The target is holo-[acyl-carrier-protein] synthase from Actinomycetes.

Target sequence: MDGRVGIDLVPFGRVRQLTAGGDGAALRRMLSEAEIALCRPESGWDIAGVAGRLAAKEAVFKTLRVPGQVLPWLGIEILKDGGGWPVVRLTGRAAQLARDAGIEQVDVSITHDEPFAVAVAFGVGTPVRHAARPPRA

Starting minibinder sequence: SKNLKDKYSKKSEFPNNHVVEIELKKEDDEIVLESELFQNGEDVLKPKPLKSKDPEKVKQDLREIALFYIAYYGFKDIKKLVNESIKVLD

Predicted structure:
């Protein structure tokens, strides 16, 4: 069995800066409408929920091991299943990158405690490593 | 928005062949903010437009967009593009 692990940490302070004044203009570049609905149950922002999702997207992206590629924020969605567990949905460019990497399934776990959130991602499949894919400088 | 007549559009170039475009336009009594990120001529980030009747809210949206590009792309010079766009709303 082949698996790849990614981990990332997002400080709540960064999220507070990104939500400080507007309708989440910055976050709408990073969270889909479905994710925003999960992070904005009323008039405020769920700072921990946002931080956890941002960390999870970065952790998932690290499992793909595609240096030089732009993180496809909107194509890596962190949603919830019927039991409240985080579920990773890959679409568009993100799904293509996962297929090219041989990653068939990705799961995440998220925890948070002031002042940050941490996410771990585990990608499972038959990972493919291309020698002709140099990292960007 | 005293300086915004009908439409404003400006692009700026950033490292690794990135281009950020900011577009502001009037639709009735609302200001519509659109912004896209291109890389190598391809559209890689196109969020939904944001609309507001309040120019100060649009200015805050622009400042948040600057923070995003600084934090996640290192585009420190994005402040110049954003400040020019904010002046259109004064």
């Amino acid at each position: 069995m082949d698996g790849r692990v990614g981990i990332d940490l997002v400080p709540f302070g960064r999220v507070r800066q990104l939500t400080a004044g507007g309708d989440g203009a910055a976050l709408r570049r990073m969270l889909s409408e479905a994710e925003i609905a999960l992070c904005r149950p009323e008039s405020g922002w769920d700072i921990a929920g946002v931080a956890g999702r941002l960390a999870a997207k970065e952790a998932v992206f690290k499992t793909l091991r595609v240096p030089g590629q732009v993180l496809p924020w909107l194509g890596i969605e962190i949603l919830k299943d019927g039991g409240g567990w985080p579920v990773v949905r890959l679409t568009g460019r993100a799904a293509q990158l996962a297929r090219d990497a041989g990653i068939e399934q990705v799961d995440v776990s998220i925890t948070h405690d002031e002042p940050f959130a941490v996410a771990v991602a585990f990608g499972v499949g038959t990972p493919v490593r291309h020698a002709a894919r140099p990292p960007r400088a | 928005s005293k300086n915004l007549k009908d439409k404003y559009s400006k692009k700026s170039e950033f490292p690794n062949n990135h281009v950020v475009e900011i577009e502001l336009k009037k639709e009735d009594d609302e200001i519509v903010l659109e912004s896209e990120l291109f890389q190598n001529g391809e559209d890689v980030l196109k969020p939904k437009p944001l609309k507001s009747k309040d120019p100060e809210k649009v200015k805050q949206d622009l400042r948040e967009i600057a923070l995003f590009y600084i934090a996640y792309y290192g585009f420190k010079d994005i402040k110049k593009l954003v400040n020019e766009s904010i002046k259109v709303l004064d």

All structures and binding outcomes here are computational predictions, and none has been measured.

## Variant 1: positions 50 and 73

With L to Q at position 50 and Y to V at position 73, one would expect the binder to hold the target far more weakly than the starting sequence does. Originally, binder L50 on strand 5 rests against target A25, and binder Y73 on helix 1 against target V70. The variant cannot be placed reliably. Both mutations plausibly weaken nonpolar contacts, but their effects cannot be separated. The starting design remains the parent sequence.

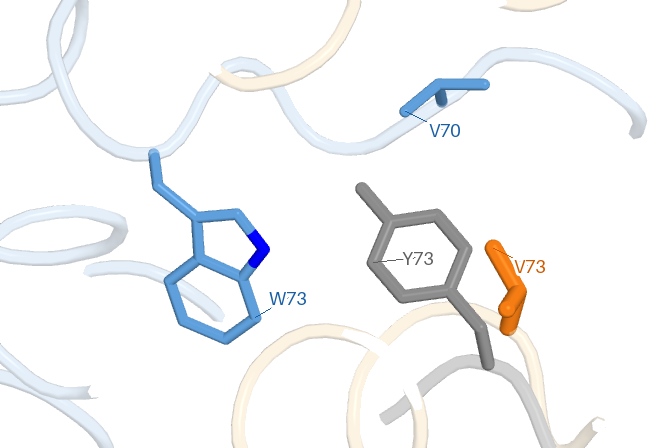
Y to V at position 73, overlaid on the parent's pose, with the old side chain gray, the new one orange, and target V70 and W73 blue. These views use one predicted model apiece and draw its polar contacts as dashes; the text counts only contacts that most of the models share.

## Variant 2: position 65

The model suggests that I to L at position 65 leaves affinity much lower than before. In the parent sequence, this helix 1 residue lies against target R29; with leucine, the binding geometry is uncertain. The two side chains match in size and are both hydrophobic, so shape probably matters here. The mutation is dropped.

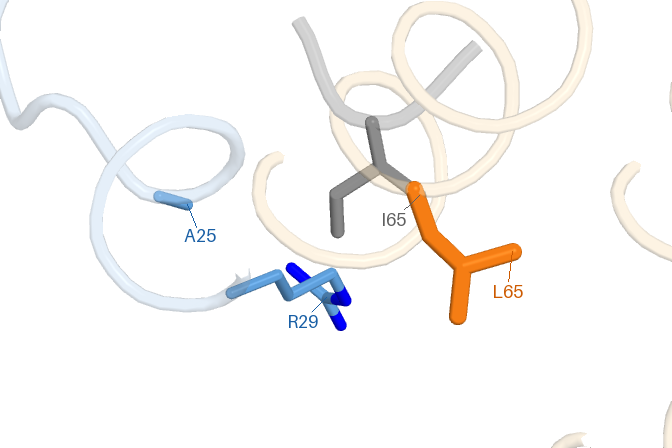
I to L at position 65, with target A25 and R29.

## Variant 3: positions 35 and 57

Given S to N at position 35 and K to Q at position 57, predicted binding drops. Binder S35 on strand 3 only grazes target R29, while binder K57 on helix 1 forms a salt bridge with target D23. Neutral glutamine cannot preserve that charge pair, a possible cause, although no dependable complex emerges and neither mutation is isolated. Neither is kept.

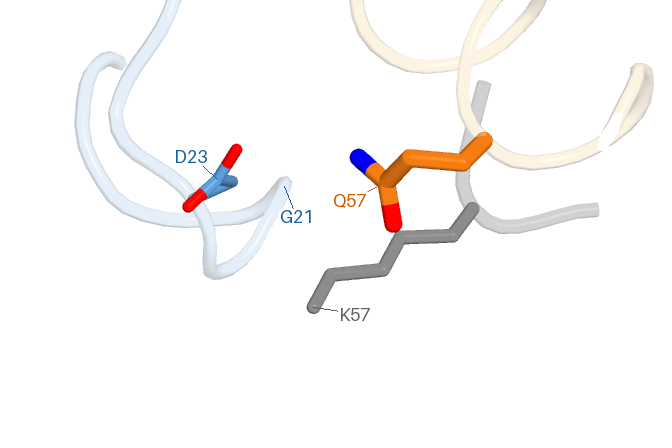
K to Q at position 57, with target G21 and D23.

## Variant 4: positions 16 and 73

Combining N to E at position 16 with Y to I at position 73 is predicted to impair binding severely. Binder N16, in a loop, has no persistent target contact, whereas Y73 meets target V70. Isoleucine may lack the reach of the aromatic ring, but the variant's placement is unresolved and the loop mutation could also contribute. The parent sequence stands.

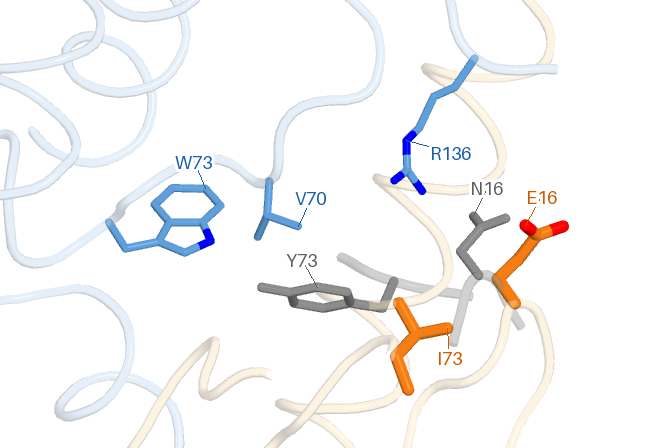
Y to I at position 73 and N to E at position 16, overlaid on the parent's pose, with target V70, W73 and R136.

## Variant 5: positions 9 and 65

S to K at position 9 with I to M at position 65 is computed to be unfavorable for binding. Binder S9 on strand 1 makes no lasting target contact, and I65 sits against target R29. The variant has no trustworthy pose. Flexible methionine may, like leucine, fit less well than isoleucine, though the added lysine cannot be excluded as a cause. Both are discarded.

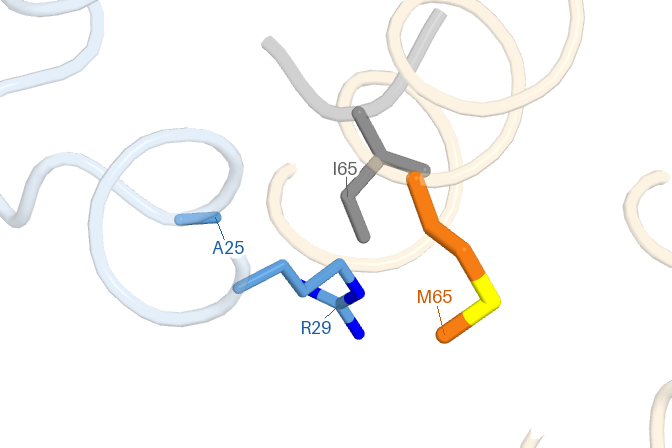
I to M at position 65, with target A25 and R29.

## Variant 6: position 68

One would expect the variant with F to L at position 68 to bind more weakly than the parent sequence. From helix 1, binder F68 nestles against target A26, R29 and M30. The smaller leucine probably covers this helical patch less fully, although its own contacts cannot be established. F68 stays.

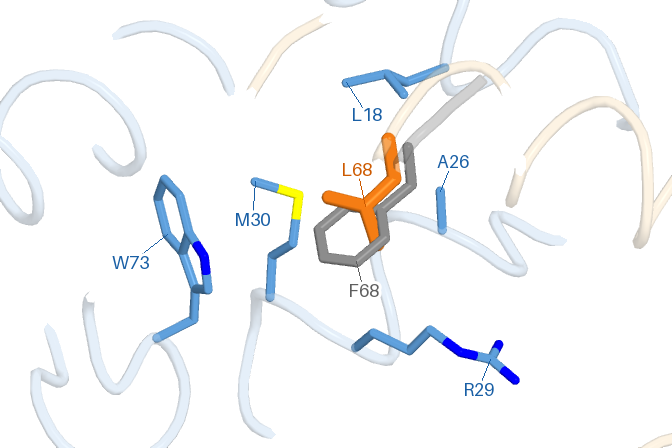
F to L at position 68, with target L18, A26, R29, M30 and W73.

## Variant 7: position 16

The model suggests that N to W at position 16 leaves affinity far below the parent's. Binder N16 has no regular partner on the target, and the variant settles into no clear binding mode, so contacts do not explain the loss. An effect on loop shape is one possibility. The mutation is not kept.

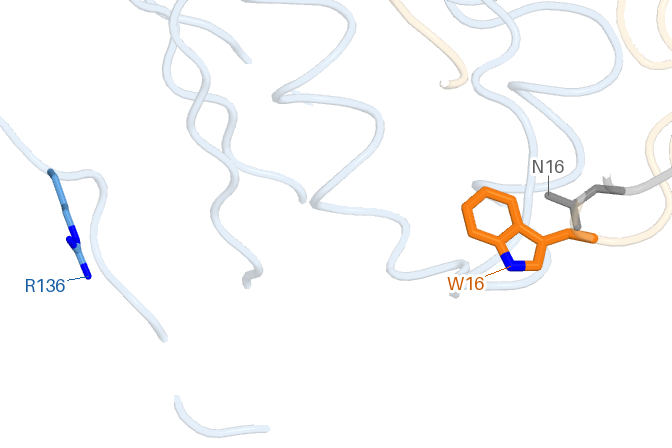
N to W at position 16, with target R136.

## Variant 8: positions 52 and 71

Given S to Q at position 52 and A to K at position 71, predicted binding rises sharply. Neither original residue engages the target consistently. On strand 5, the longer Q52 now reaches target D23 with a hydrogen bond, and nearby binder L50 gains contact with target R28. On helix 1, K71 comes close to target R14, a pairing of positive charges that would ordinarily repel. The hydrogen bond is an appealing explanation, but neither mutation is tested alone. Both enter the new parent sequence.

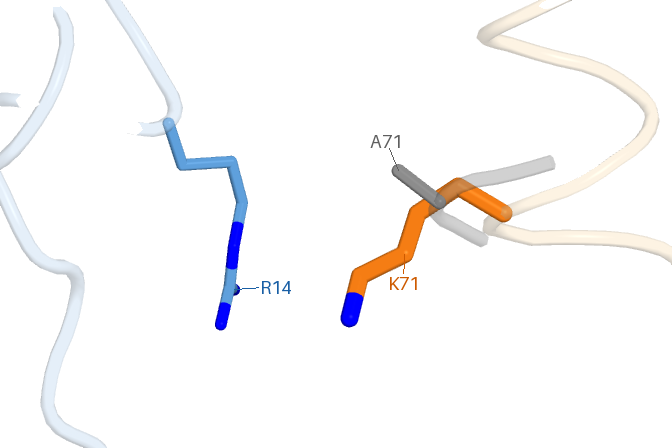
A to K at position 71, with target R14.

## Variant 9: position 35

S to Y at position 35 is predicted to impair binding greatly. Where serine only brushes target R29, the tyrosine variant makes a backbone hydrogen bond with it, but binder L50 loses target R28. The bulky ring may disturb the surrounding fit by more than the new bond repays. The parent sequence is unchanged.

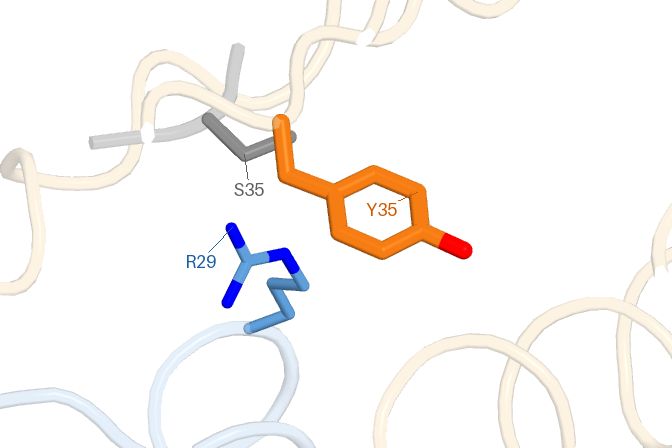
S to Y at position 35, with target R29.

## Variant 10: position 18

H to L at position 18 is computed to be favorable for binding. Binder H18 on strand 2 touches target V70 in the starting design, but no longer does so steadily in the parent sequence. Leucine restores that contact. Binder V44 also meets target V70, and binder Q39 hydrogen bonds to the backbone of target G68 and V70. Meanwhile, binder L45 and L50 lose target R29 and R28, respectively. A nonpolar partner for the valine seems to seat the strands better against this target loop. This variant becomes the parent sequence.

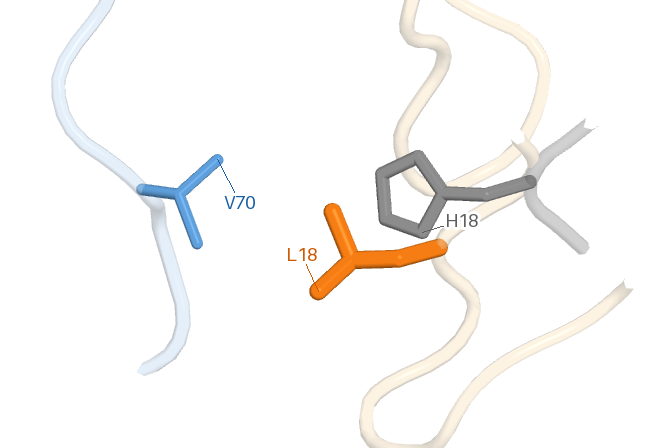
H to L at position 18, with target V70.

## Variant 11: positions 16 and 46

With N to S at position 16 and K to W at position 46, one would expect much weaker binding than the parent's. Both are binder loop positions: N16 has no stable target contact, and K46 only skims target L74. The variant's docking is uncertain, and contacts offer little explanation. Every variant replacing N16 fares much worse, though only the earlier tryptophan isolates that position. Both mutations are dropped.

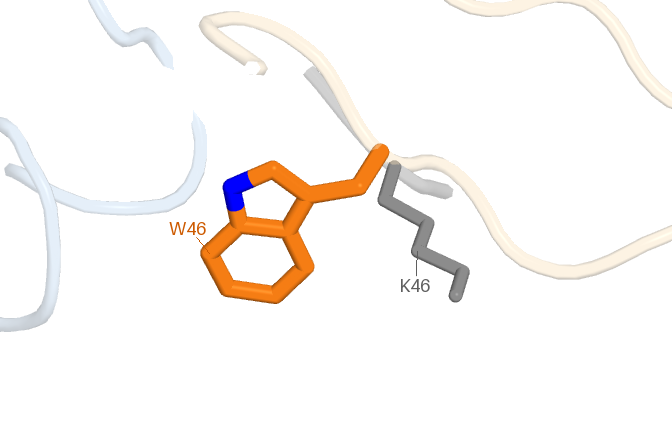
K to W at position 46, with no target residue near enough to draw.

## Variant 12: position 72

The model suggests that Y to R at position 72 leaves affinity far lower than before. Binder Y72 on helix 1 fits against target L18, M30 and W73. Arginine retains only a glancing contact with W73, and binder K71 loses its packing against target R14. A charged, flexible side chain appears a poor substitute for a ring on this hydrophobic patch. Y72 stays.

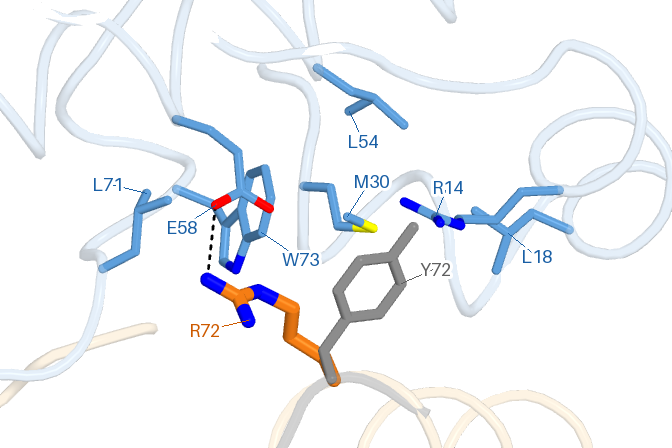
Y to R at position 72, with target residues including L18, M30 and W73.

## Variant 13: position 37

Given L to K at position 37, modelled binding drops steeply. Binder L37 on strand 3 touches target V70 only lightly, and lysine finds no steady partner. Binder Q39 loses its hydrogen bonds to the target loop, and binder V44 leaves target V70. New contacts from binder S35, E64 and I65 to target R29, G21 and A25, respectively, apparently do not compensate. A charge beside the valine probably unsettles this edge of the interface. The mutation is discarded.

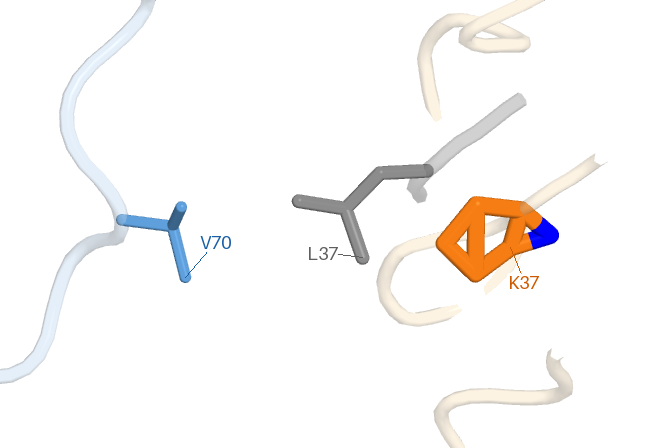
L to K at position 37, with target V70.

## Variant 14: position 46

K to M at position 46 is predicted to make little difference to binding. Either loop residue has only marginal contact with target L74, suggesting that the charge here contributes little. The parent sequence keeps K46.

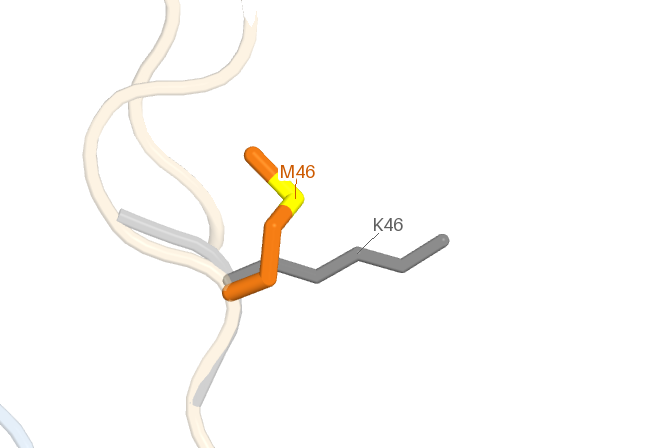
K to M at position 46, with no target residue within drawing range.

## Variant 15: position 8

Y to W at position 8 has essentially no computed effect on binding. Neither ring on strand 1 holds a contact with the target. Binder K71 loses its packing against target R14, which hints that this contact is dispensable. The mutation is not carried forward.

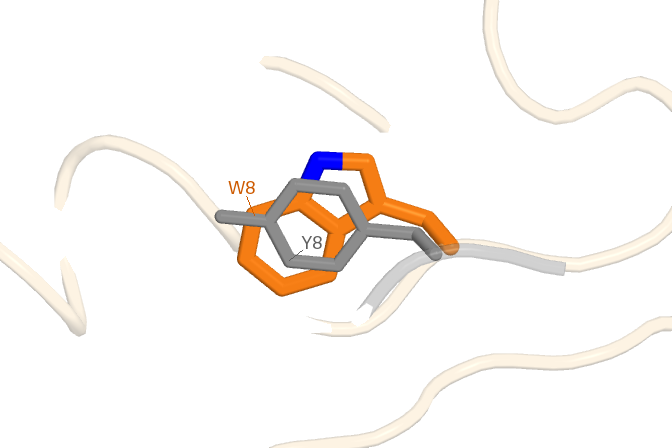
Y to W at position 8, with no target residue close enough to show.

## Variant 16: positions 40 and 61

With N to D at position 40 and D to E at position 61, one would expect binding about as tight as the parent's. In a binder loop, D40 turns a faint contact with target Q69 into a hydrogen bond. On helix 1, D61 lies against target A25 and near the like-charged target D23, whereas the longer E61 forms salt bridges with target R28 and R29. Binder E42 also gains target R93.

However, binder L50 loses target A25, and binder Q52 and E64 lose their hydrogen bonds to target D23 and the A25 backbone, respectively. Gains and losses seem to cancel, and the parent sequence stands.

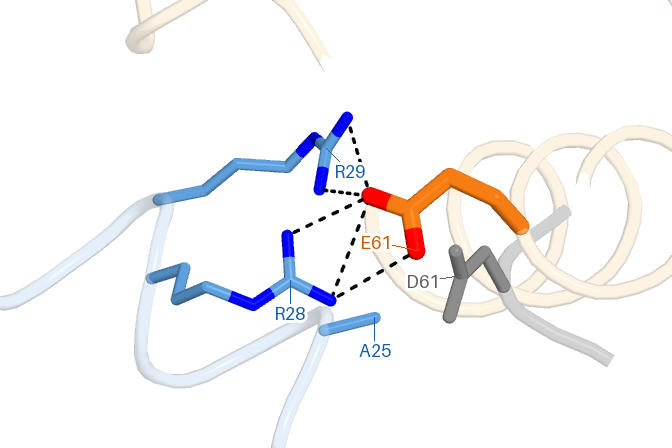
D to E at position 61, with target A25, R28 and R29.

## Variant 17: positions 48 and 68

The model suggests that K to R at position 48 with F to Y at position 68 leaves affinity much lower than before. Binder loop residue 48 contacts target E33 either way. Y68 keeps target A26, R29 and M30 but loses target W73, which F68 reaches in the parent sequence. Binder Y73 also loses its hydrogen bond to the backbone of target L71, while new ones link binder S35 and Y69 to target R29, and binder Q39 to target R93. The added hydroxyl may suit the hydrophobic patch poorly, but its effect is not isolated. Neither mutation is kept.

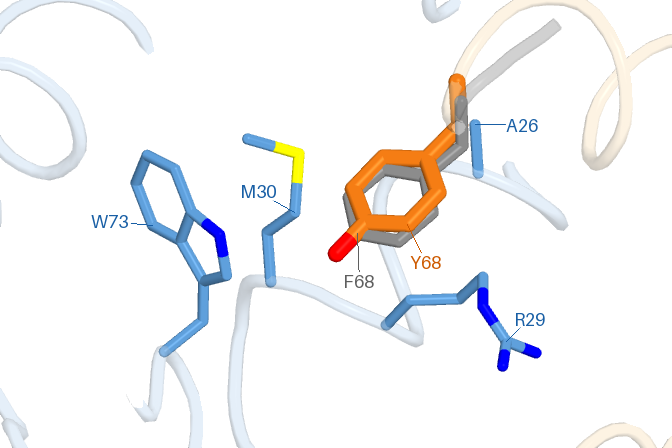
F to Y at position 68, with target A26, R29, M30 and W73.

## Final sequence and target preferences

The best design is variant 10, predicted to bind far better than the start. It carries H to L at position 18, S to Q at position 52 and A to K at position 71.

Final sequence: SKNLKDKYSKKSEFPNNLVVEIELKKEDDEIVLESELFQNGEDVLKPKPLKQKDPEKVKQDLREIALFYIKYYGFKDIKKLVNESIKVLD

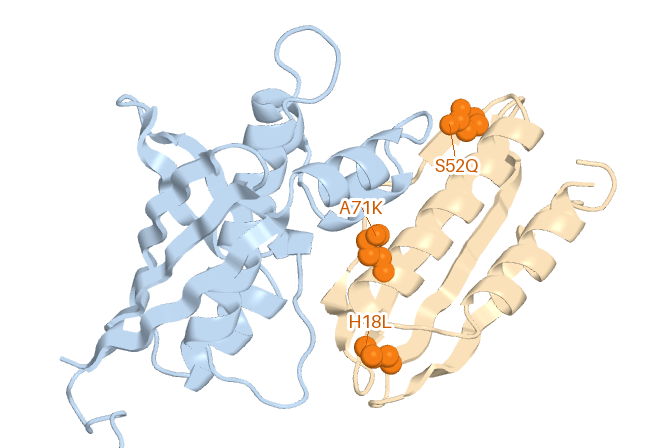
The whole final complex, with the target pale blue, the binder pale orange and side chains that differ from the start as orange spheres.

On binder helix 1, the predictions favor closely fitting hydrophobic and aromatic side chains: isoleucine at 65 against target R29, and phenylalanine at 68 and tyrosine at 72 over target M30 and W73. At the target loop around V70, they favor nonpolar binder L18, L37 and V44, with binder Q39 and Y73 hydrogen bonding to the target backbone. Binder L45 and P47 extend the packing to target L74.

Near target D23 and A25, the favored arrangement has binder L50 supplying nonpolar contact and binder Q52 and E64 supplying hydrogen bonds, although the benefit of Q52 is seen only together with K71. Binder positions 8 and 46 tolerate tryptophan and methionine, respectively.

The predictions argue against positive charge at binder positions 37 and 72, bulky rings at 16 and 35, and even conservative swaps at 65 and 68. Added hydrogen bonds or salt bridges bring no predicted gain in the variants that give up established packing without strengthening the fit around target V70.